# An antibody Fv against a Mycoplasma surface protein

The target was a BspA family leucine-rich repeat surface protein from Mycoplasma capricolum.

Target sequence: MSNWNTSKVTNMSSMFYDAKLFNKNISKWDISHVTNISKMFWGASSFDQDLSKWNTTSVINFASFSDNQNKNFN

Starting Fv, its heavy (H:) and light (L:) chains each numbered sequentially: VH: EVQLQQSGAELVRAGSSVKMSCKASGYTSTFAFMNWVKQRPGQGLEWIGYIHPGSGRAKYNEKFKGKTTLTVDKSSSTAYMQLRSLTSEDSAVYFCARLDLGRGLFLLQYWGQGTTLTVSS VL: DIQMTQTTSSLSASLGDRVTISCRASQDIGRELNWYQQKPDGTVKLLIYYASNLHSGVPSRFSGSGSGTDYSLTISNLEQEDIATYFCQQVYNNLFTFGGGTKLEIK

Folding the sequences together gives this model.
């Protein structure tokens, strides 16, 4: 999953919605063409990865992106 | 850690324009949106809009369309807000606040100290 | 637009009291609500996210509750440093809306 080619993906809405056990390192994903990340991690209660280097230049919709704060970063 | 430093207080005449700044330091996230918030004396907080620091794409509260322009200078990590056609209703403290989604939540976690604008008639 | 109402604009209480501050949304916002503290010096800090989760470093005497349209912030064992104005904020959509604020004073 962490090595998936995401460079052509434009919509990731709800991708990990309610994925309670998901915590794979996807920090290297190419997000540069993604426009919609709404609800992507809503209910992903185990997810705790640093996404700070994601290129969000194209993001328009981030409503309800996540309901869980990363425990390792303030 | 992120710190937001805003430009100093402004005293300006009605009818003019003003441009204030918010400089981020310690900033390593590319997954952030710089927000602006207005607070009139003795009143609540009012969201103005946000700007993506990489693309310069902005989204505005409808109330502030036509009054405000948000811009960024990526090379200096500085966001700007211009207010035009100033009236006494624009006298307020203006905050910048960073929405950082790289940590998984919609959090206005980092706030600047505020810039006081006084519009004289 | 979603409107956020804090009907109590100011509130006085004694040290050690339990205080509850209410916030109502004009529609169901699915617990996508934050609480902020603004100290008298103007500094603003996040307290509670997603209605009931404490932000890092916030004392455990703060708690949040609610669902649908009705939300509350509770401060137990009130302390002097809790003198502040408290704002709710909906984050249900990309258009953020704050409540009008509730100013808390210590008798």
């Amino acid at each position: 999953m962490s090595n998936w080619n995401t460079s052509k993906v434009t919509n990731m809405s709800s991708m990990f919605y309610d994925a309670k056990l998901f915590n794979k390192n996807i920090s290297k994903w190419d997000i540069s063409h993604v426009t919609n990340i709404s609800k992507m991690f809503w209910g992903a209660s185990s997810f705790d990865q640093d996404l700070s280097k994601w290129n969000t230049t194209s993001v328009i919709n981030f409503a309800s992106f996540s309901d869980n704060q990363n425990k390792n970063f303030n | 850690e992120v710190q937001l430093q805003q430009s100093g207080a402004e005293l300006v005449r009605a009818g003019s324009s003003v441009k204030m700044s918010c400089k981020a330091s310690g900033y390593t996230s590319t997954f952030a949106f710089m927000n602006w918030v207005k607070q009139r004396p003795g009143q609540g907080l009012e969201w103005i809009g946000y700007i993506h620091p990489g693309s310069g794409r902005a989204k505005y509260n409808e109330k502030f369309k036509g009054k405000t322009t948000l811009t960024v200078d990526k090379s200096s990590s500085t966001a700007y807000m211009q207010l035009r056609s100033l009236t006494s209703e624009d006298s307020a403290v203006y905050f910048c606040a960073r929405l950082d989604l790289g940590r998984g939540l919609f959090l206005l976690q980092y706030w600047g100290q505020g810039t006081t604008l006084t519009v004289s008639s | 637009d979603i409107q956020m109402t804090q009907t109590t604009s100011s509130l006085s209480a004694s040290l050690g009291d339990r205080v509850t501050i209410s916030c109502r949304a004009s529609q169901d916002i699915g617990r996508e609500l934050n609480w902020y503290q603004q100290k008298p010096d103007g500094t603003v800090k996040l307290l509670i996210y997603y209605a009931s989760n404490l932000h890092s470093g916030v004392p455990s005497r703060f708690s949040g509750s609610g669902s649908g349209t009705d939300y509350s912030l509770t401060i137990s064992n009130l302390e002097q440093e809790d003198i502040a104005t408290y704002f709710c904020q909906q984050v249900y959509n990309n258009l953020f809306t704050f409540g009008g604020g509730t100013k808390l004073e210590i008798k």

All structures and binding effects were computed predictions, not measurements.

## The CDR-H3 loop

We begin with H:L107Y, at a leucine that only grazed target Gln69. Basically, it pushed predicted binding upward and became the running best. The tyrosine merely brushed target Asn74, while H:Arg57 gained contact with target Ile60 and H:Leu105 lost packing, so the contacts offered no clear explanation.

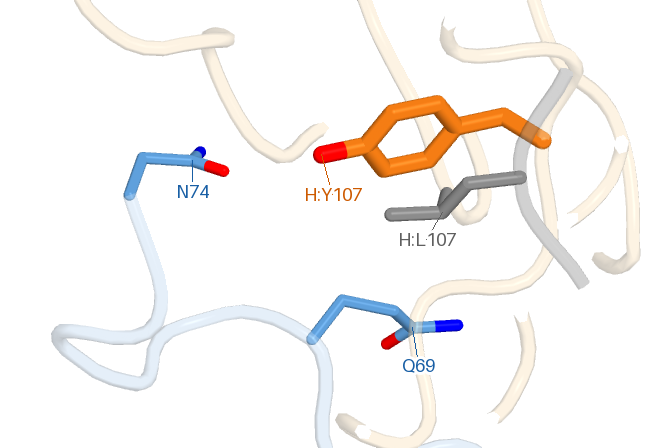
H:L107Y beside target Gln69 and Asn74, with the old side chain gray, the new one orange and target residues blue. Dashes in these pictures mark polar contacts in a single prediction; the description keeps to bonds found in a majority of the models.

H:G104L replaced a glycine that skimmed target Phe65, Ser66, Asn68 and Gln69. It was expected to improve binding, and it was kept. The leucine settled against target Phe41, Phe47, Leu51, Phe65 and Ser66, probably covering a hydrophobic patch that glycine had left open.

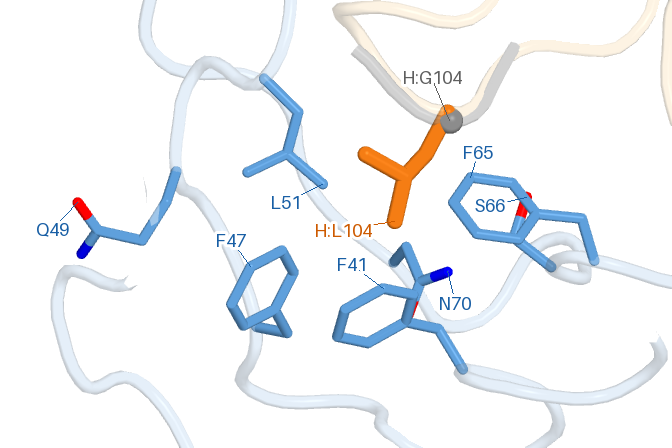
H:G104L among target Phe41, Phe47, Leu51 and Phe65.

## CDR-H1 and CDR-H2

Next the binder was altered by H:F31Y, where phenylalanine nestled among target Ile37, Leu51, Ser52, Trp54, Thr56 and Phe65. Its predicted grip loosened sharply, and the mutant was dropped. No reliable pose emerged, so we can only suspect that the added hydroxyl fitted this largely nonpolar pocket poorly.

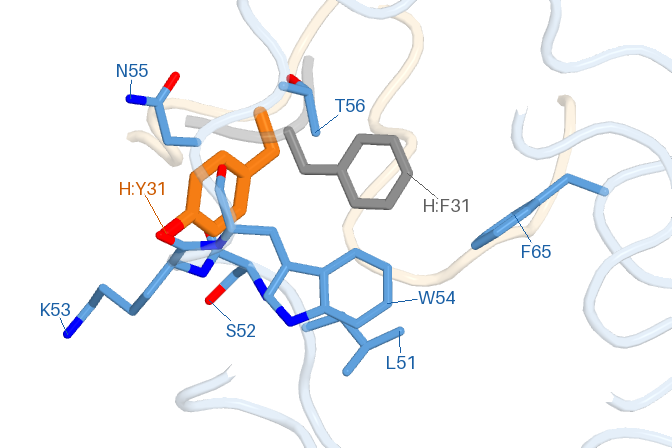
H:F31Y laid onto the earlier pose, near target Leu51, Trp54, Thr56 and Phe65.

H:G54R changed a glycine at the fringe of target Thr57. The computed verdict: a large loss, so glycine stayed. Arginine hardly reached Thr57 either, and hydrogen bonds from H:Leu104 to target Ser66 and L:Asn94 to target Ile60 disappeared. Perhaps the new charge, lacking a partner, disturbed the fit.

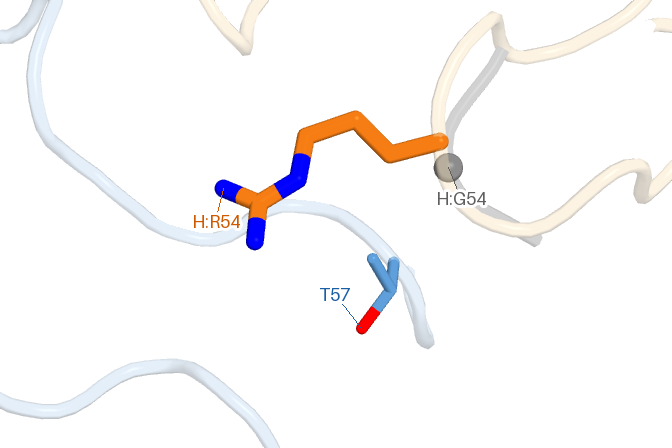
H:G54R beside target Thr57.

## In and around the CDR-H3 tip

Now take H:S55A + H:R103Y + H:F106I. The serine lay against target Thr57, the arginine formed a salt bridge with target Asp50, and the phenylalanine met target Phe62 and Phe65. This mutant was predicted to bind more tightly than the running best, and replaced it. H:Ala55 still met Thr57, H:Ile106 retained Phe62, and H:Tyr103 leaned on target Phe73. That aromatic pairing may have offset the lost salt bridge, but no mutation was tested alone.

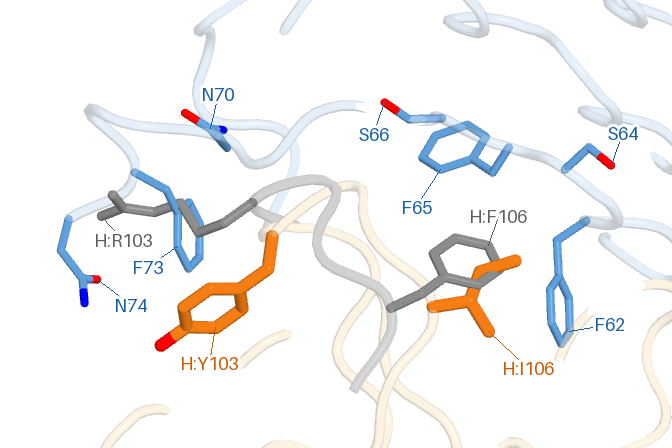
H:F106I and H:R103Y with target Phe62, Phe65 and Phe73.

In H:Y103P + H:L104G + H:Y107L, the outgoing H:Tyr103 touched target Phe73, H:Leu104 touched target Phe47, Phe65 and Asn70, and H:Tyr107 had no stable partner. Basically, the trio drove predicted binding far downward and was discarded. Proline only skimmed Phe73, glycine made a backbone hydrogen bond with target Ser66, and H:Leu107 stayed unengaged. Stripping the loop of its hydrophobic packing was a likely cause, and CDR-H1 lost hydrogen bonds too.

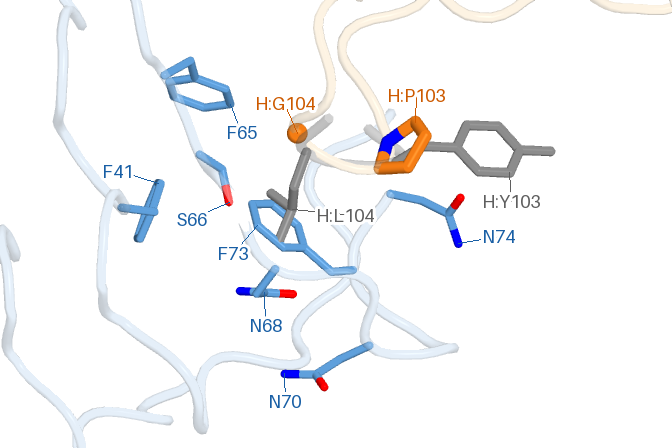
H:L104G and H:Y103P with target Phe41, Phe65, Ser66 and Phe73.

## Around target Asp67 and Phe62

L:N53K changed an asparagine with no lasting hold on the target. It was expected to leave binding about as it was, and was not adopted. Lysine hydrogen-bonded to the backbone of target Asp67 while L:Tyr50 lost its contact there, plausibly an even trade.

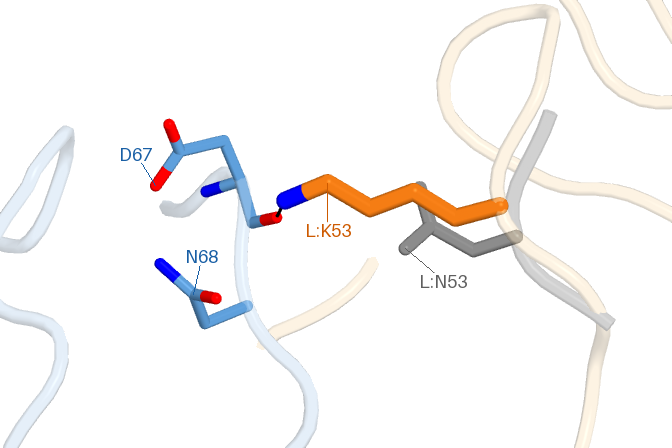
L:N53K near target Asp67 and Asn68.

The binder was then altered by H:L101F, at a leucine resting on target Phe62 and Phe65. Its modelled grip became much looser, so leucine remained. The ring met the same residues, and L:Asn94 gained a hydrogen bond to the backbone of target Ile60. The contacts did not explain the loss, though crowding was a possibility.

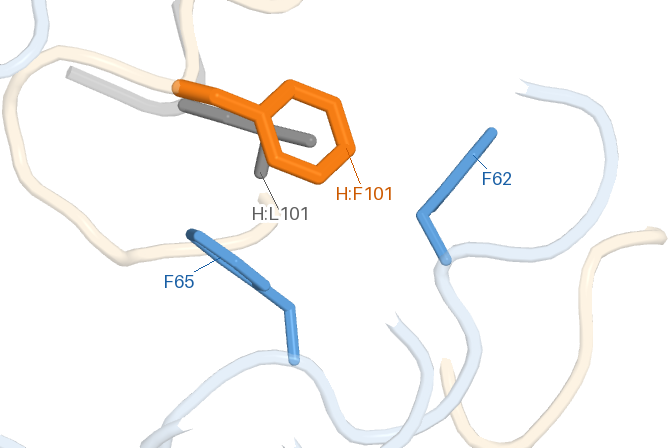
H:L101F with target Phe62 and Phe65.

H:F31N + H:L99W + L:E32V changed the phenylalanine in the target's Trp54 pocket, a leucine on target Phe62, and a glutamate that touched target Trp42 and hydrogen-bonded to target Ser64. The computed verdict: roughly neutral, and the running best stood. H:Asn31 hydrogen-bonded to target Ser52, Trp54 and Thr56, H:Trp99 kept Phe62, and L:Val32 kept only Trp42. New polar bonds may have balanced the lost contacts, though the individual effects could not be separated.

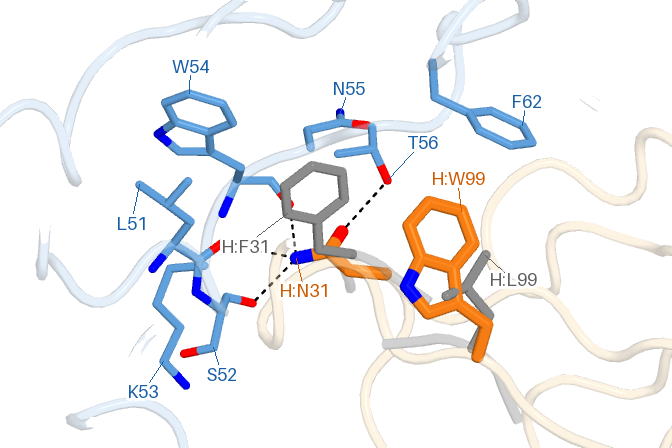
H:F31N and H:L99W with target Ser52, Trp54, Thr56 and Phe62.

H:Q109E put a charge where glutamine had no regular target partner. The mutant was predicted to bind less tightly than the running best, and was set aside. Glutamate found no partner either, while H:Leu105 let go of target Asp67 and H:Ile106 of target Phe62. That suggested an indirect shift of the loop in this particular background.

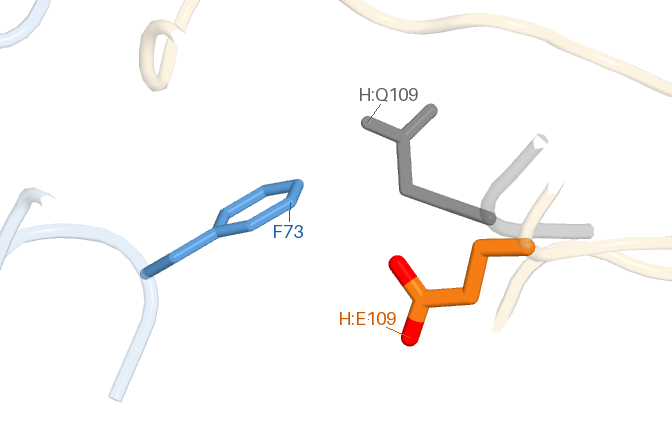
H:Q109E near target Phe73.

H:Y50V removed a ring that lay against target Phe62. Basically, it sent predicted binding steeply downward, and tyrosine was retained. Valine made no persistent contact, and H:His52 slipped off target Thr57. Presumably valine, although hydrophobic, was too short to reach Phe62.

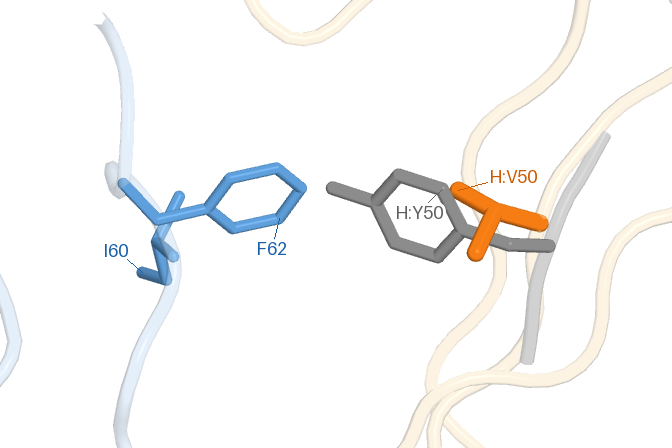
H:Y50V with target Ile60 and Phe62.

## The flanks at target Trp42 and Thr57

L:G30N added a side chain where glycine just brushed target Trp42. It was expected to leave binding essentially unchanged, and was not carried forward. Asparagine made equally faint contact, which suggested a peripheral position, although L:Asn94 did pick up a hydrogen bond to target Ile60.

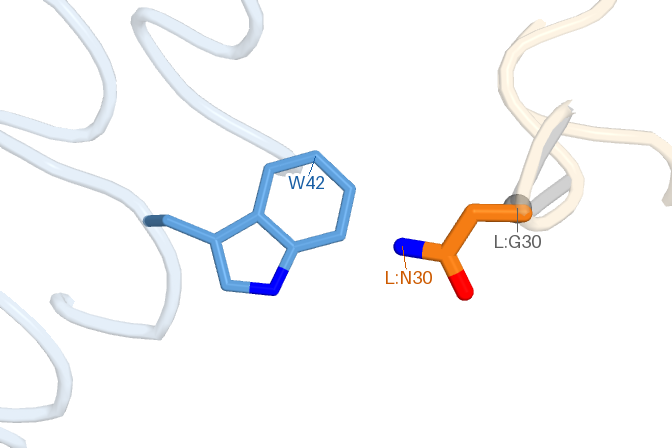
L:G30N beside target Trp42.

Next the binder was altered by H:A55T + L:Y50F + L:N94D. The alanine touched target Thr57, the tyrosine touched target Trp42 and Asp67, and the asparagine hydrogen-bonded to target Asn61 and the backbone of Phe62 and Ala63. The predicted grip loosened greatly, and the set was rejected. H:Thr55 and L:Phe50 preserved their packing, but L:Asp94 disengaged and H:His52 lost its bond to the target Thr56 backbone. Aspartate lacks asparagine's hydrogen-bond donor, making it a plausible but unproven culprit.

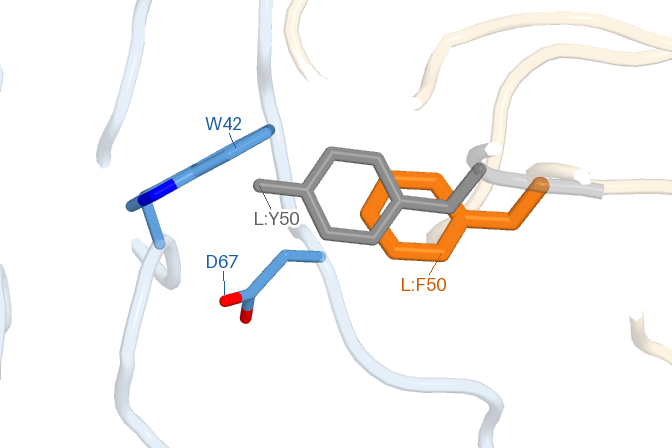
L:Y50F with target Trp42 and Asp67.

Consider H:F33W + H:G54L + H:L101A. The phenylalanine sat on target Phe62, the glycine grazed target Thr57, and the leucine spanned target Phe62 and Phe65. The computed verdict: about neutral, with nothing adopted. H:Trp33 added target Val59, H:Leu54 remained marginal, and H:Ala101 lost touch. The larger ring may have compensated for the shortened side chain.

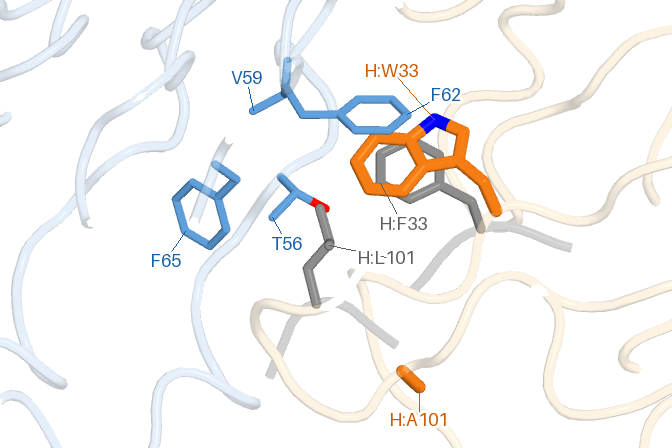
H:F33W and H:L101A with target Val59, Phe62 and Phe65.

## CDR-H3 and its neighbouring loops

In H:Q109E + L:Y50H + L:V91M, only the outgoing tyrosine had steady contacts, with target Trp42 and Asp67. The mutant was predicted to bind more tightly than the running best, and took its place. H:Glu109 now touched target Phe73, L:His50 kept the tyrosine's partners, and L:Met91 had none. H:Gly102 gained backbone hydrogen bonds with target Leu51 and Ser52. Since H:Q109E alone had been unfavorable, the light-chain mutations probably either reseated CDR-H3 or outweighed that cost.

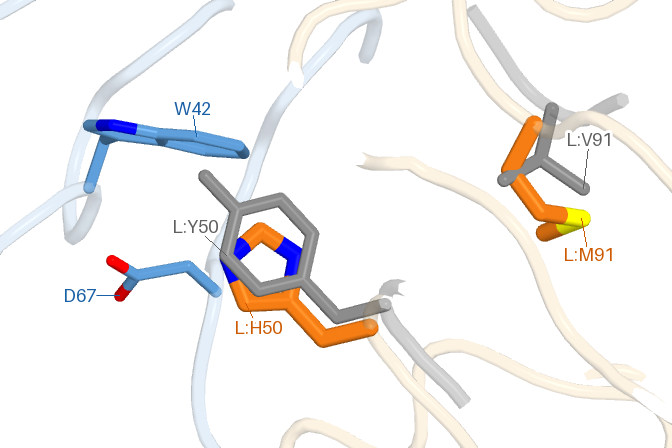
L:Y50H and L:V91M with target Trp42 and Asp67.

Then came H:F31N + H:L104F + H:Y107L. The phenylalanine occupied the target's Trp54 pocket, the leucine covered target Phe41, Phe47 and Leu51, and the tyrosine by now hydrogen-bonded to target Gln69. Basically, these mutations pushed predicted binding far downward, and none was kept. H:Phe104 still packed broadly, but H:Asn31 held only target Ser52 and Thr56, and H:Leu107 lost Gln69. The larger ring apparently could not make up for the contacts surrendered elsewhere.

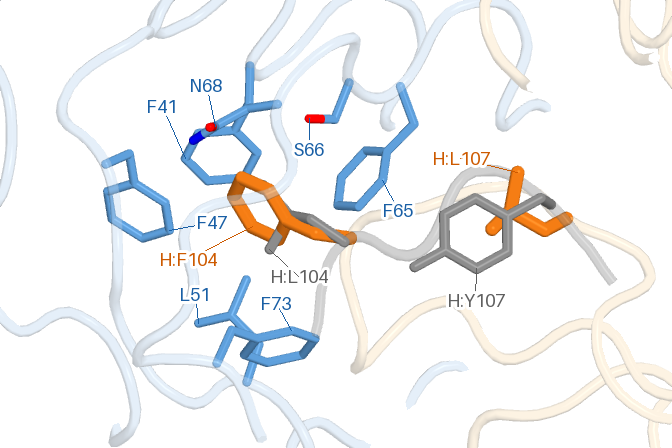
H:L104F and H:Y107L with target Phe41, Phe47, Leu51 and Phe73.

H:G102A + H:Y103F + H:Y110D changed the glycine bonded to target Leu51 and Ser52, a tyrosine lying on target Asp50, Ser52 and Phe73, and another just grazing Phe73. The combination was expected to weaken binding greatly, and was dropped. H:Ala102 touched Ser52 and bonded to target Asn70 but lost glycine's backbone pairing. H:Phe103 packed only against Phe73, and H:Asp110 found no partner. The loop may have needed glycine's flexibility, though the blame could not be assigned.

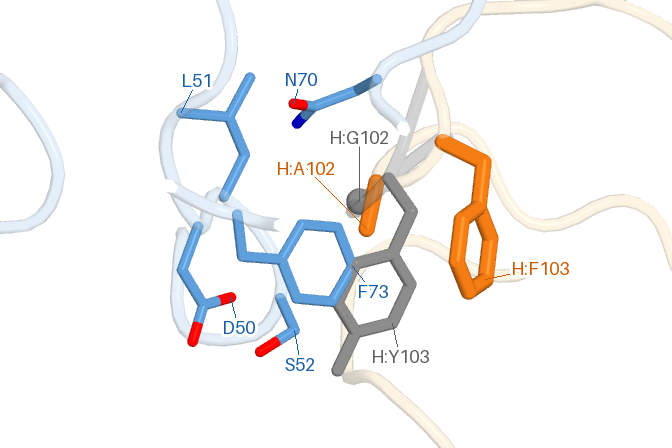
H:Y103F and H:G102A with target Asp50, Leu51, Ser52 and Phe73.

## The whole interface

The best design overall carried H:S55A + H:R103Y + H:G104L + H:F106I + H:L107Y + H:Q109E + L:Y50H + L:V91M. It was predicted to bind far better than the start, with a confidently modelled interface.

Final sequence: VH: EVQLQQSGAELVRAGSSVKMSCKASGYTSTFAFMNWVKQRPGQGLEWIGYIHPGAGRAKYNEKFKGKTTLTVDKSSSTAYMQLRSLTSEDSAVYFCARLDLGYLLIYLEYWGQGTTLTVSS VL: DIQMTQTTSSLSASLGDRVTISCRASQDIGRELNWYQQKPDGTVKLLIYHASNLHSGVPSRFSGSGSGTDYSLTISNLEQEDIATYFCQQMYNNLFTFGGGTKLEIK

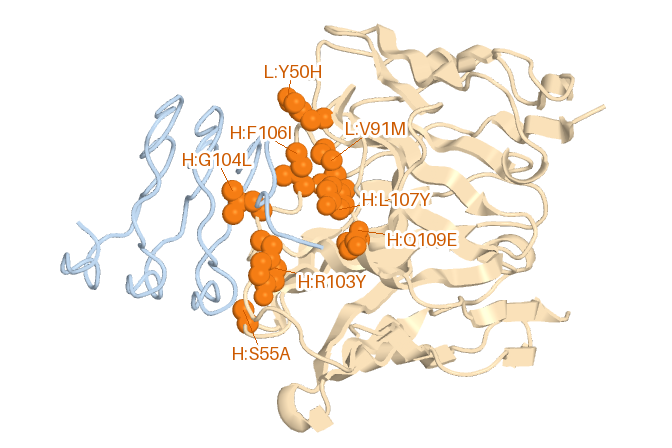
The final complex, with the target pale blue, the binder pale orange and the mutated side chains as orange spheres.

So what did this target want? The predictions favored well-sized hydrophobic side chains on its aromatic surface. H:Leu104, the clearest case, covered target Phe41, Phe47 and Leu51. H:Phe31 filled the pocket at target Trp54, while H:Phe33, H:Tyr50, H:Leu99 and H:Leu101 surrounded target Phe62.

Around that core, they favored H:Tyr103 on target Phe73, H:Tyr107 on target Gln69, and groups able to hydrogen-bond to the target's backbone, supplied by H:Ser29, H:Thr30, H:His52, H:Gly102 and L:Asn94.

They disfavored tyrosine at H:31, valine at H:50, arginine at H:54 and phenylalanine at H:101, along with the combinations that removed H:Leu104, H:Gly102 or L:Asn94. Glutamate at H:109 was disfavored alone yet belonged to the best design, so each side chain had to be judged together with the mutations that accompanied it.